# Edits to an antibody Fv against the ATP synthase epsilon subunit

## Starting design

The starting design is an antibody Fv modelled against ATP synthase F1 subunit epsilon from Vampirovibrio. The structures and binding effects described here may be plausible, but all are computed and none is measured.

Target: MLLKIVTPERVVVETEVESFVGKTIDGMIGIQSRHIPLVTPLTVGIMSYTQNGQKYPLAVMGGLLSTDGKQVTVLTDAAELSREIDSVRATRAKERAEAELRQLSDRREIAQAQESLARALTRLKLVNGKKG

Starting design: VH: QVQLQQSGAELARPGASVKLSCKATGYTFTLYLIQWVKQRPGQGMEWIGAIVPLPGTTRYTQKFKGKATLTADKSSSTAFMQLRSLASEDSAVYYCARGKTLSSSFELSYWGQGTTLTVSS VL: QAVVTQESALTTSPGETVTLTCRSSTGAVKAAHYANWVQEKPDHLFTGLIGGTSNRVPGVPARFSGSLIGDKAALTITGAQTEDEAIYFCALLYSTFWVFGGGTKLTVL

The two are predicted to dock like this:
């Protein structure tokens, strides 16, 4: 099946795959050929596709997954392969979000800082834990 | 700036069909989910369904399966909703809406101005 | 199936803090419901305020905030203004389908 992962700036992935595993708020979801039609939100997390028996992880910063059984499309603001991640910038983003959380008392500002922290931690987990 | 410009008011007879439009400007149309909502006076809001313009995948609430058909025209950056077999309960204001980002595309952030449909008795 | 319930009406005064709530018939409102808050002003003018429970839509005044409080989603207006007089809808996502509450009419006197 064809996998397309698209951001406003570029097509990050466009290739034939055996499967795609995405992260939803209810857990992981696996998509293979002939899957029933589906449109679902994705959370921030490490997702993967399998090609030639090999698993390729990537960071996806939330988005929308759709499939018609022949193609899987992921629309997201950001998706990054491990080689694309600048670990210094991701570490600084983590440190900034942690510092903000220590000072914030506003529930809204805390929620925004927690989202920024989740994105930074996802990037670091991909770089530190896996090679794709 | 994101704008959703909807078609003008419609008058229809029972049993007819109508096609409502939602023209998108200020963003890349094909990338964003377009959602449709029905509001009847005093009845609140009902979510009808959504379309992903690329590749055209649709999703409907059960109540609107067979009643509504969502399509998108990439060349004009316009989403459409056709309502068939019109009845008095279809008299309502219909809105299109979009999320603020791709990562939050299912949210109801930016709204069109609405299209009033009146089904005459 | 799911029913989303809001206060039918609330009254506040300029400068006061008011909280609107949004309850799910299926249990506690969680992050998975992606609570959205939408403002309706006269002549069917709809403006998205909050998405994903707490994320303010760009351009929405800072006095609007969203949260989870107990089992409910909440919209808090800190320092209400006369222009905030409107109907406020919440919407909760159940899997991939939105369900709206009946709306809360906020009066600012």
């Amino acid at each position: 099946m064809l996998l397309k992962i698209v951001t406003p700036e570029r097509v990050v992935v466009e290739t034939e795959v055996e499967s795609f595993v995405g992260k939803t708020i209810d857990g992981m979801i696996g998509i293979q050929s002939r899957h029933i039609p589906l449109v679902t939100p994705l959370t921030v997390g490490i997702m993967s596709y399998t090609q030639n028996g090999q698993k390729y992880p990537l960071a996806v910063m939330g988005g929308l997954l759709s499939t018609d059984g022949k193609q899987v499309t992921v629309l997201t603001d950001a998706a990054e392969l491990s080689r694309e991640i600048d670990s210094v910038r991701a570490t600084r983003a983590k440190e900034r979000a942690e510092a903000e959380l220590r000072q914030l008392s506003d529930r809204r500002e805390i929620a925004q800082a927690q989202e920024s922290l989740a994105r930074a931690l996802t990037r670091l987990k991909l770089v530190n834990g896996k090679k794709g | 700036q994101v704008q959703l410009q909807q078609s003008g008011a419609e008058l229809a007879r029972p049993g007819a069909s109508v096609k409502l439009s939602c023209k998108a400007t200020g963003y890349t149309f094909t990338l964003y989910l377009i959602q449709w909502v029905k509001q009847r006076p005093g009845q609140g809001m009902e979510w009808i369904g959504a379309i992903v313009p690329l590749p055209g995948t649709t999703r409907y609430t059960q109540k609107f399966k067979g009643k509504a058909t969502l399509t998108a025209d990439k060349s004009s950056s316009t989403a459409f909703m056709q309502l068939r077999s019109l009845a008095s309960e279809d008299s309502a204001v219909y809105y299109c809406a979009r999320g603020k980002t791709l990562s939050s595309s299912f949210e109801l952030s930016y709204w069109g101005q609405g299209t009033t449909l009146t089904v005459s008795s | 199936q799911a029913v989303v319930t809001q206060e039918s009406a609330l009254t506040t005064s300029p400068g006061e803090t008011v909280t609107l709530t949004c309850r799910s018939s299926t249990g506690a409102v969680k992050a998975a419901h992606y609570a959205n808050w939408v403002q309706e002003k006269p002549d069917h003018l709809f403006t998205g305020l909050i998405g994903g429970t707490s994320n303010r839509v760009p351009g929405v005044p800072a006095r609007f905030s969203g949260s989870l409080i107990g089992d409910k989603a909440a919209l808090t207006i800190t320092g209400a203004q006369t222009e905030d007089e409107a109907i406020y809808f919440c919407a909760l996502l159940y899997s991939t389908f939105w369900v709206f509450g009946g709306g809360t009419k906020l009066t600012v006197l």

Numbering is sequential along each chain rather than by an antibody convention. CDR-H3 lies against the target's strands and adjoining loops, where heavy Thr101, Leu102 and Ser103 hydrogen-bond to target Asp77. Other heavy residues cover target Val39, Pro41 and Leu64. The light chain touches target Ile25, Thr40 and Pro41 and reaches a helix at Arg108.

## Light S95K

In this model, light S95K appears to leave the binder no better or worse at binding. Light Ser95, in CDR-L3, has no stable contact, and lysine only grazes target Asp26 and Pro41 without forming a salt bridge. The parent sequence, meaning the best so far, is unchanged.

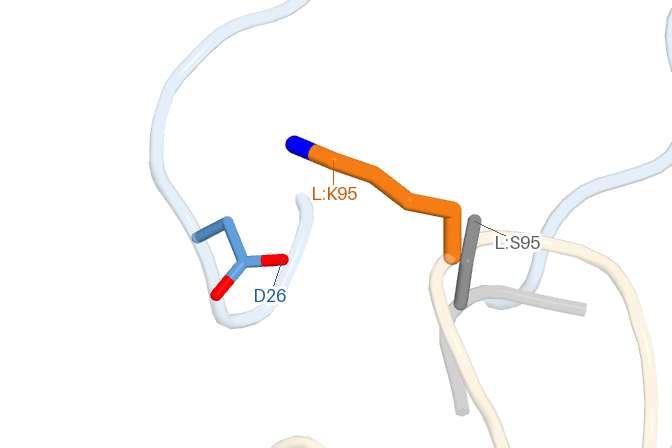
Light S95K beside target Asp26, with the old side chain gray, the new one orange and the target blue. Here and below, any dashes link polar atoms that lie close in one sampled model; some don't hold up in repeat predictions, and the text doesn't count them.

## Light T96S

When light T96S is introduced, the predicted complex is tighter. In CDR-L3, threonine rests against target Thr40, whereas serine hydrogen-bonds to the backbone of Val39. Removing the methyl group may let the hydroxyl approach this strand more closely. Heavy Ser105 also gains contact with target Leu64. This candidate becomes the parent sequence.

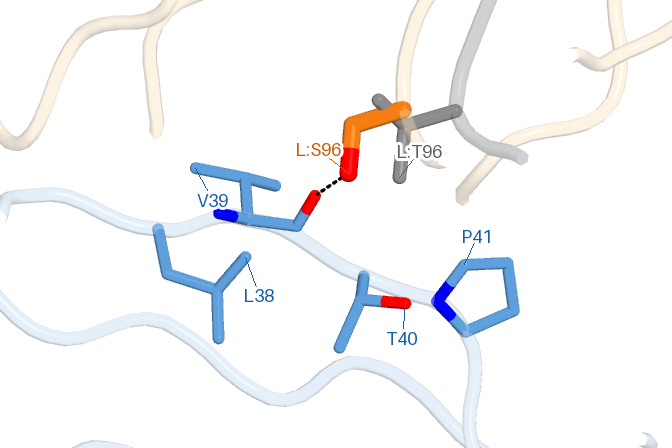
Light T96S with target Leu38, Val39, Thr40 and Pro41.

## Heavy S103V and light A31T

According to the prediction, heavy S103V with light A31T makes the binder much worse at holding the target. Heavy Ser103 hydrogen-bonds to the target's Asp77 side chain and to its backbone at Met61, Gly63 and Asp77. Valine, lacking a hydroxyl, only leans against this site, and heavy Thr101 and Leu102 also lose their bonds to Asp77. Light residue 31, in CDR-L1, brushes target Ile25 either way. The heavy edit is the likelier cause, although the pairing leaves this open. Neither is kept.

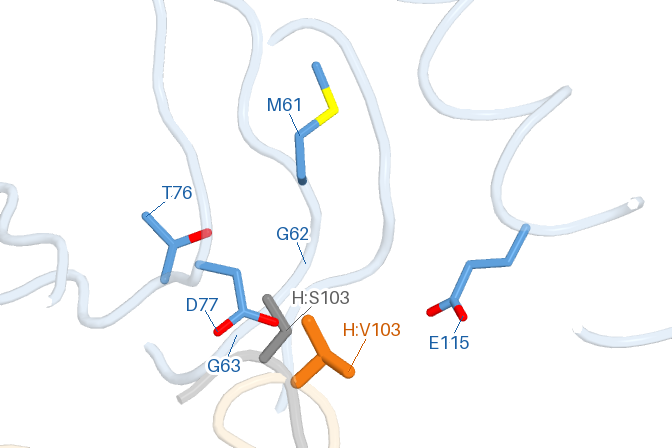
Heavy S103V with target Met61, Gly62, Gly63 and Asp77.

## Heavy T101I and F106P

In this model, heavy T101I with F106P appears to leave binding far weaker. In the parent sequence, heavy Thr101 bonds to target Asp77, and heavy Phe106 covers target Val39, Pro41 and Leu64. The candidate cannot be placed reliably, so its contacts are unknown. Losing the hydroxyl, losing the aromatic ring or constraining CDR-H3 with proline could each contribute. Both edits are dropped.

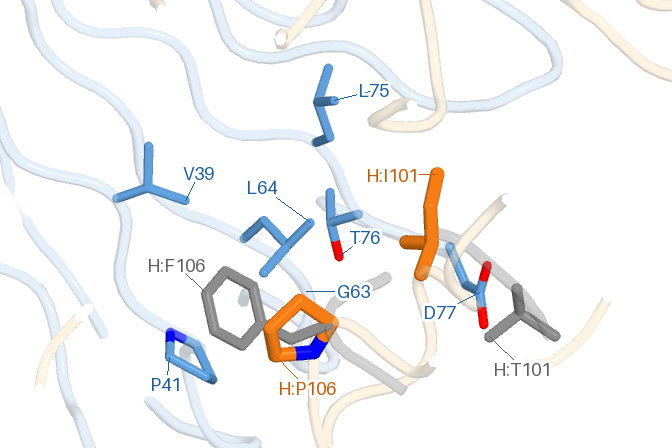
Heavy T101I and F106P with target Val39, Pro41, Leu64 and Asp77.

## Heavy S103G

With heavy S103G, the predicted complex is weaker. Glycine retains a backbone bond to target Asp77 but gives up serine's other contacts. Since it adds no bulk, the result suggests that the serine side chain itself contributes. Serine stays.

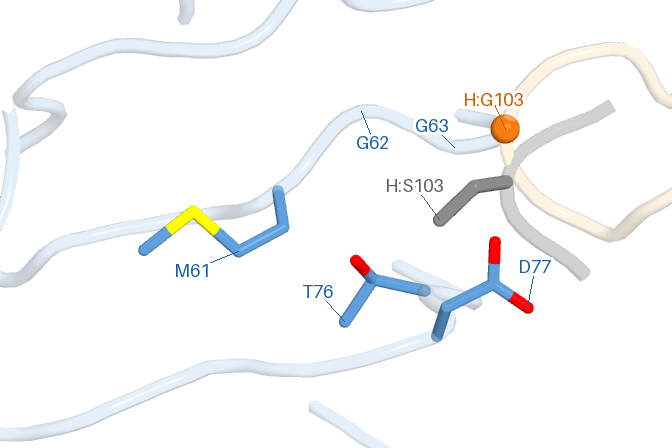
Heavy S103G with target Met61, Gly62 and Asp77.

## Heavy T57W and light Y34I

The prediction has heavy T57W with light Y34I greatly weakening the binder's hold. In CDR-H2, tryptophan trades threonine's contact with target Ser66 for Thr67 and Asp68. In CDR-L1, isoleucine touches target Ile25 and Pro41, as tyrosine does. These contacts do not explain the decline or assign it to either edit. Neither is retained.

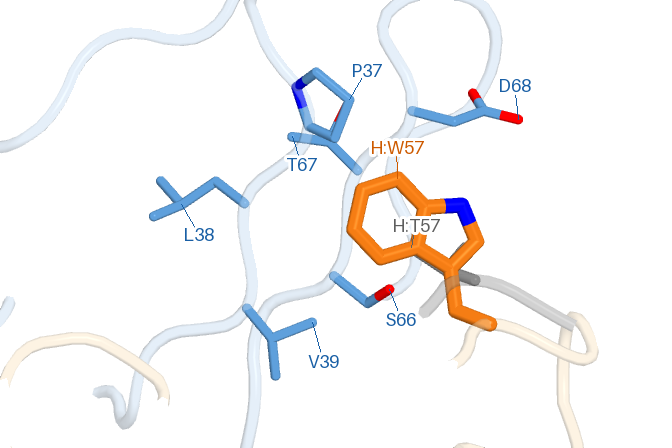
Heavy T57W with target Ser66, Thr67 and Asp68.

## Heavy L31R

In this model, heavy L31R appears to make the binder worse at binding. Heavy Leu31, in CDR-H1, lies against target Val6. Arginine keeps that contact, reaches Pro8 and bonds to the backbone of Thr7 and Pro8, while heavy Ser105 leaves target Leu64. The new bonds may not repay the cost of placing a charge against nonpolar residues. Leucine remains.

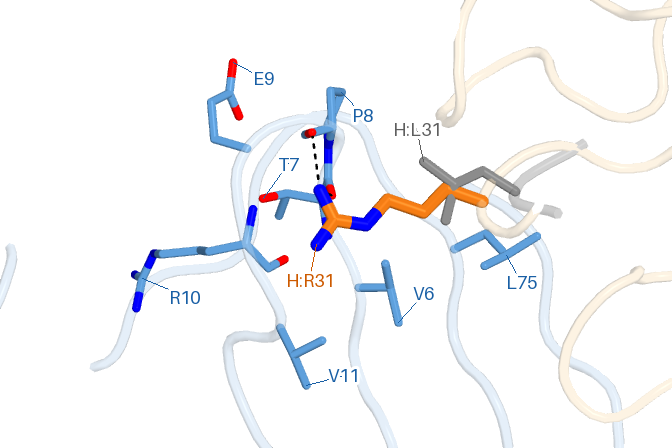
Heavy L31R with target Val6, Thr7 and Pro8.

## Heavy L31G

When heavy L31G is introduced, the computed complex is much weaker. Glycine loses target Val6 and scarcely reaches Leu75, and the contact between heavy Ser105 and target Leu64 again disappears. Together with the arginine result, this suggests a preference for nonpolar bulk here. The edit is discarded.

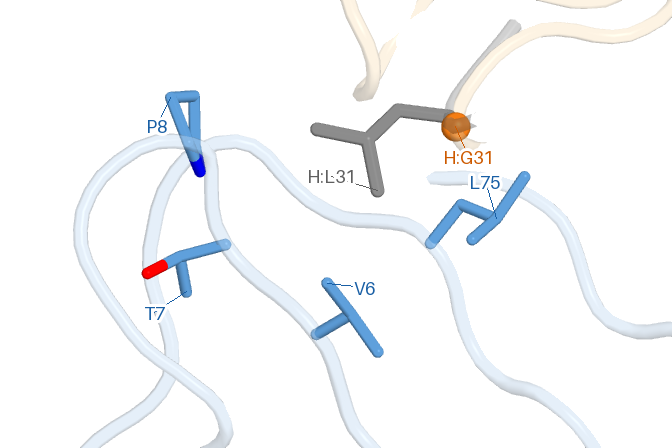
Heavy L31G with target Val6 and Leu75.

## Heavy S103I

According to the prediction, heavy S103I leaves the binder far worse at holding the target. Isoleucine keeps only serine's contact with target Gly62, and heavy Thr101 and Leu102 lose their bonds to Asp77. New contacts elsewhere with target Pro8, Ile25 and Thr73 do not compensate. As with valine, branching next to the backbone may disturb the loop's fit. The parent sequence stands.

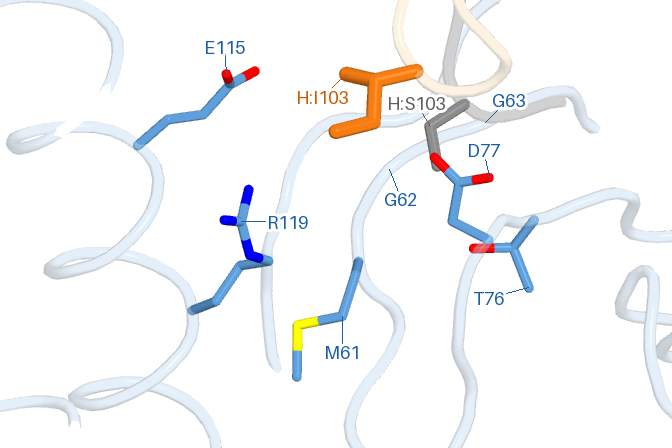
Heavy S103I with target Met61, Gly62, Gly63 and Asp77.

## Light S54R

In this model, light S54R appears to make little difference to binding. Serine at this CDR-L2 position has no lasting contact. Arginine reaches target Ala111, and light Asn55 gains a bond to target Glu115, but the helix's positive charges may offset any benefit. The edit is not kept.

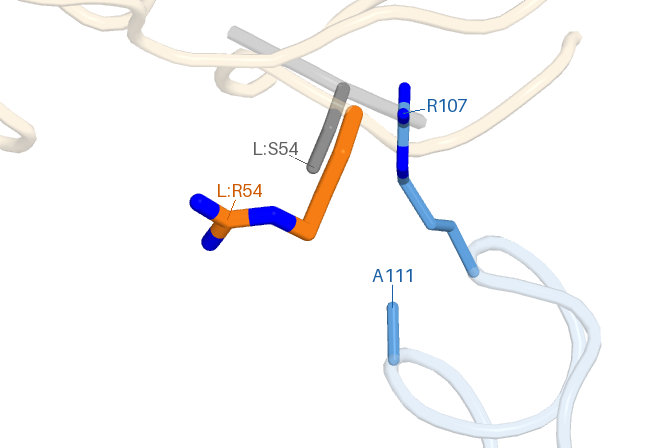
Light S54R with target Arg107 and Ala111.

## Light R56W

With light R56W in place, the predicted complex is tighter. Light Arg56, in CDR-L2, sits against the like-charged target Arg108. Tryptophan removes that pairing and lies against both Arg107 and Arg108, while the backbone of light Val60 gains a bond to Arg108. Relief of repulsion and the favorable contact of an aromatic ring with arginine plausibly account for the gain. This candidate is the new parent sequence.

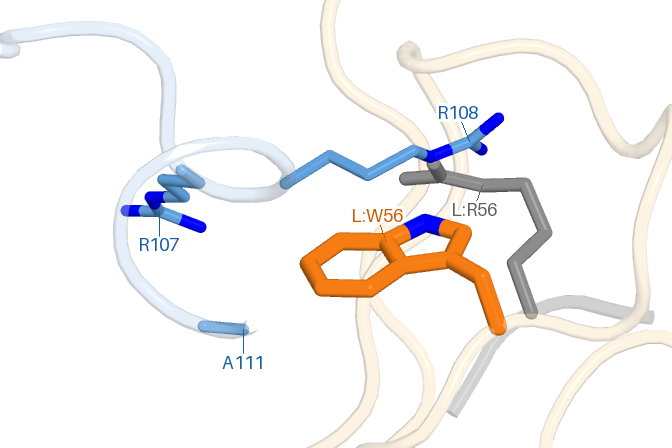
Light R56W with target Arg107, Arg108 and Ala111.

## Heavy P55T and T57V

According to the prediction, heavy P55T with T57V improves the binder's hold. In CDR-H2, Thr55 settles against target Thr73, which proline only skims, and Val57 contacts nonpolar target Val39 in place of Ser66. Closer packing may explain the gain, but neither edit can be credited alone. Heavy Ser105 loses target Leu64, so that contact seems dispensable. Both edits are carried forward.

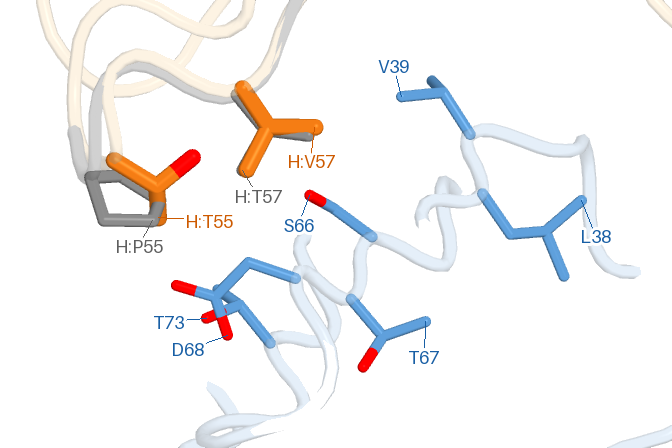
Heavy P55T and T57V with target Val39, Ser66 and Thr73.

## Heavy V57M

In this model, heavy V57M appears to leave binding about the same. Methionine keeps target Val39 and extends to Pro37, Leu38, Thr67 and Asp68. Ordering its flexible side chain may cost what the wider contact gains. Valine stays.

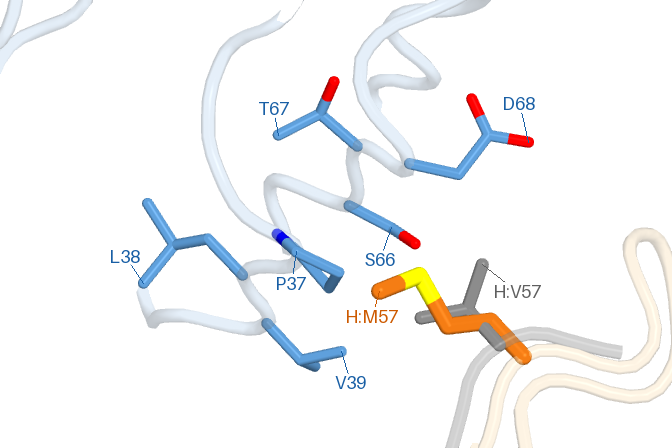
Heavy V57M with target Pro37, Leu38, Val39, Thr67 and Asp68.

## Heavy S103Y

When heavy S103Y is introduced, the predicted complex is weaker. Tyrosine lies against target Val44 and Gly62 but does not reproduce serine's side-chain bonds, and heavy Thr101 loses its bond to Asp77. Like glycine, it keeps a backbone bond to target Asp77, which may explain why both fare less poorly than isoleucine. The edit is dropped.

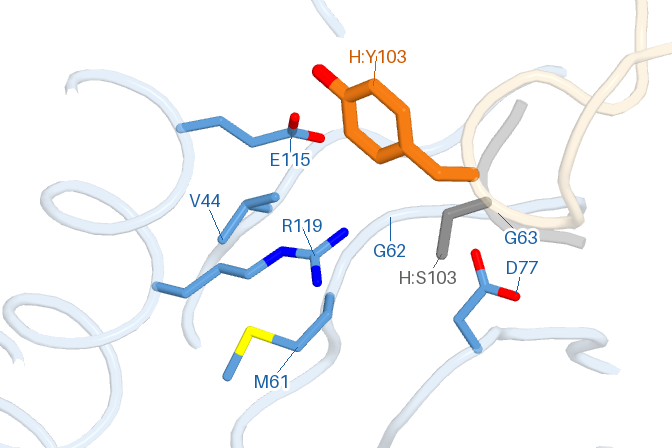
Heavy S103Y with target Val44, Met61, Gly62 and Asp77.

## Heavy T101S

The prediction leaves the binder's hold essentially unchanged by heavy T101S. Both residues hydrogen-bond to target Asp77, suggesting that threonine's methyl group adds little. Threonine is retained.

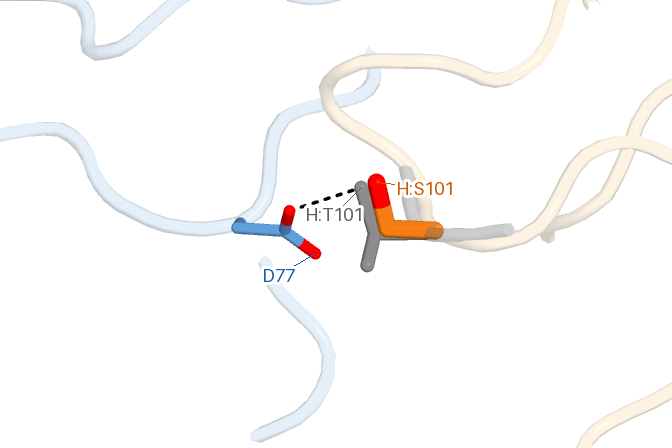
Heavy T101S with target Asp77.

## Final design

The best design carries light T96S and R56W and heavy P55T and T57V. It is predicted to bind far better than the starting design, with a confidently modelled interface.

Final design: VH: QVQLQQSGAELARPGASVKLSCKATGYTFTLYLIQWVKQRPGQGMEWIGAIVPLTGVTRYTQKFKGKATLTADKSSSTAFMQLRSLASEDSAVYYCARGKTLSSSFELSYWGQGTTLTVSS VL: QAVVTQESALTTSPGETVTLTCRSSTGAVKAAHYANWVQEKPDHLFTGLIGGTSNWVPGVPARFSGSLIGDKAALTITGAQTEDEAIYFCALLYSSFWVFGGGTKLTVL

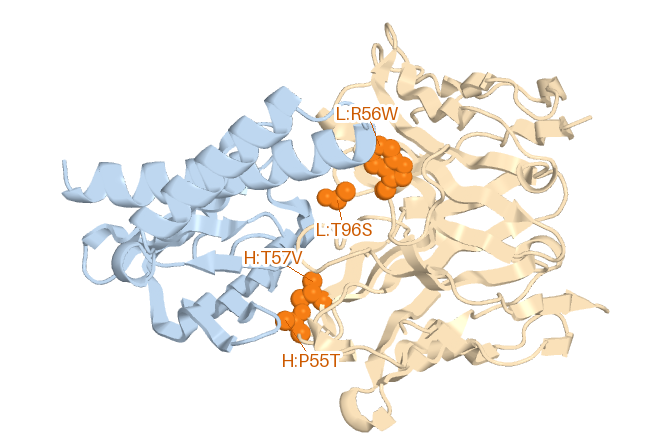
The final complex, with the target pale blue, the binder pale orange and side chains that differ from the start as orange spheres.

## What the predictions favor

The predictions favor small hydroxyl side chains around target Asp77: serine at heavy 103 and threonine or serine at heavy 101, with Leu102 between them. Heavy Leu31 suits the surface near target Val6. Heavy Phe106 and light Tyr34 contact target Pro41, although neither is tested alone. Serine at light 96 suits the target's Val39 backbone, and tryptophan at light 56 suits its Arg107 and Arg108. Heavy Thr55 with valine or methionine at 57 fits against target Thr73 and Val39.

The predictions disfavor glycine or larger side chains at heavy 103, especially branched ones, arginine or glycine at heavy 31, and a positive charge at light 56. Additional contacts alone do not ensure better predicted binding.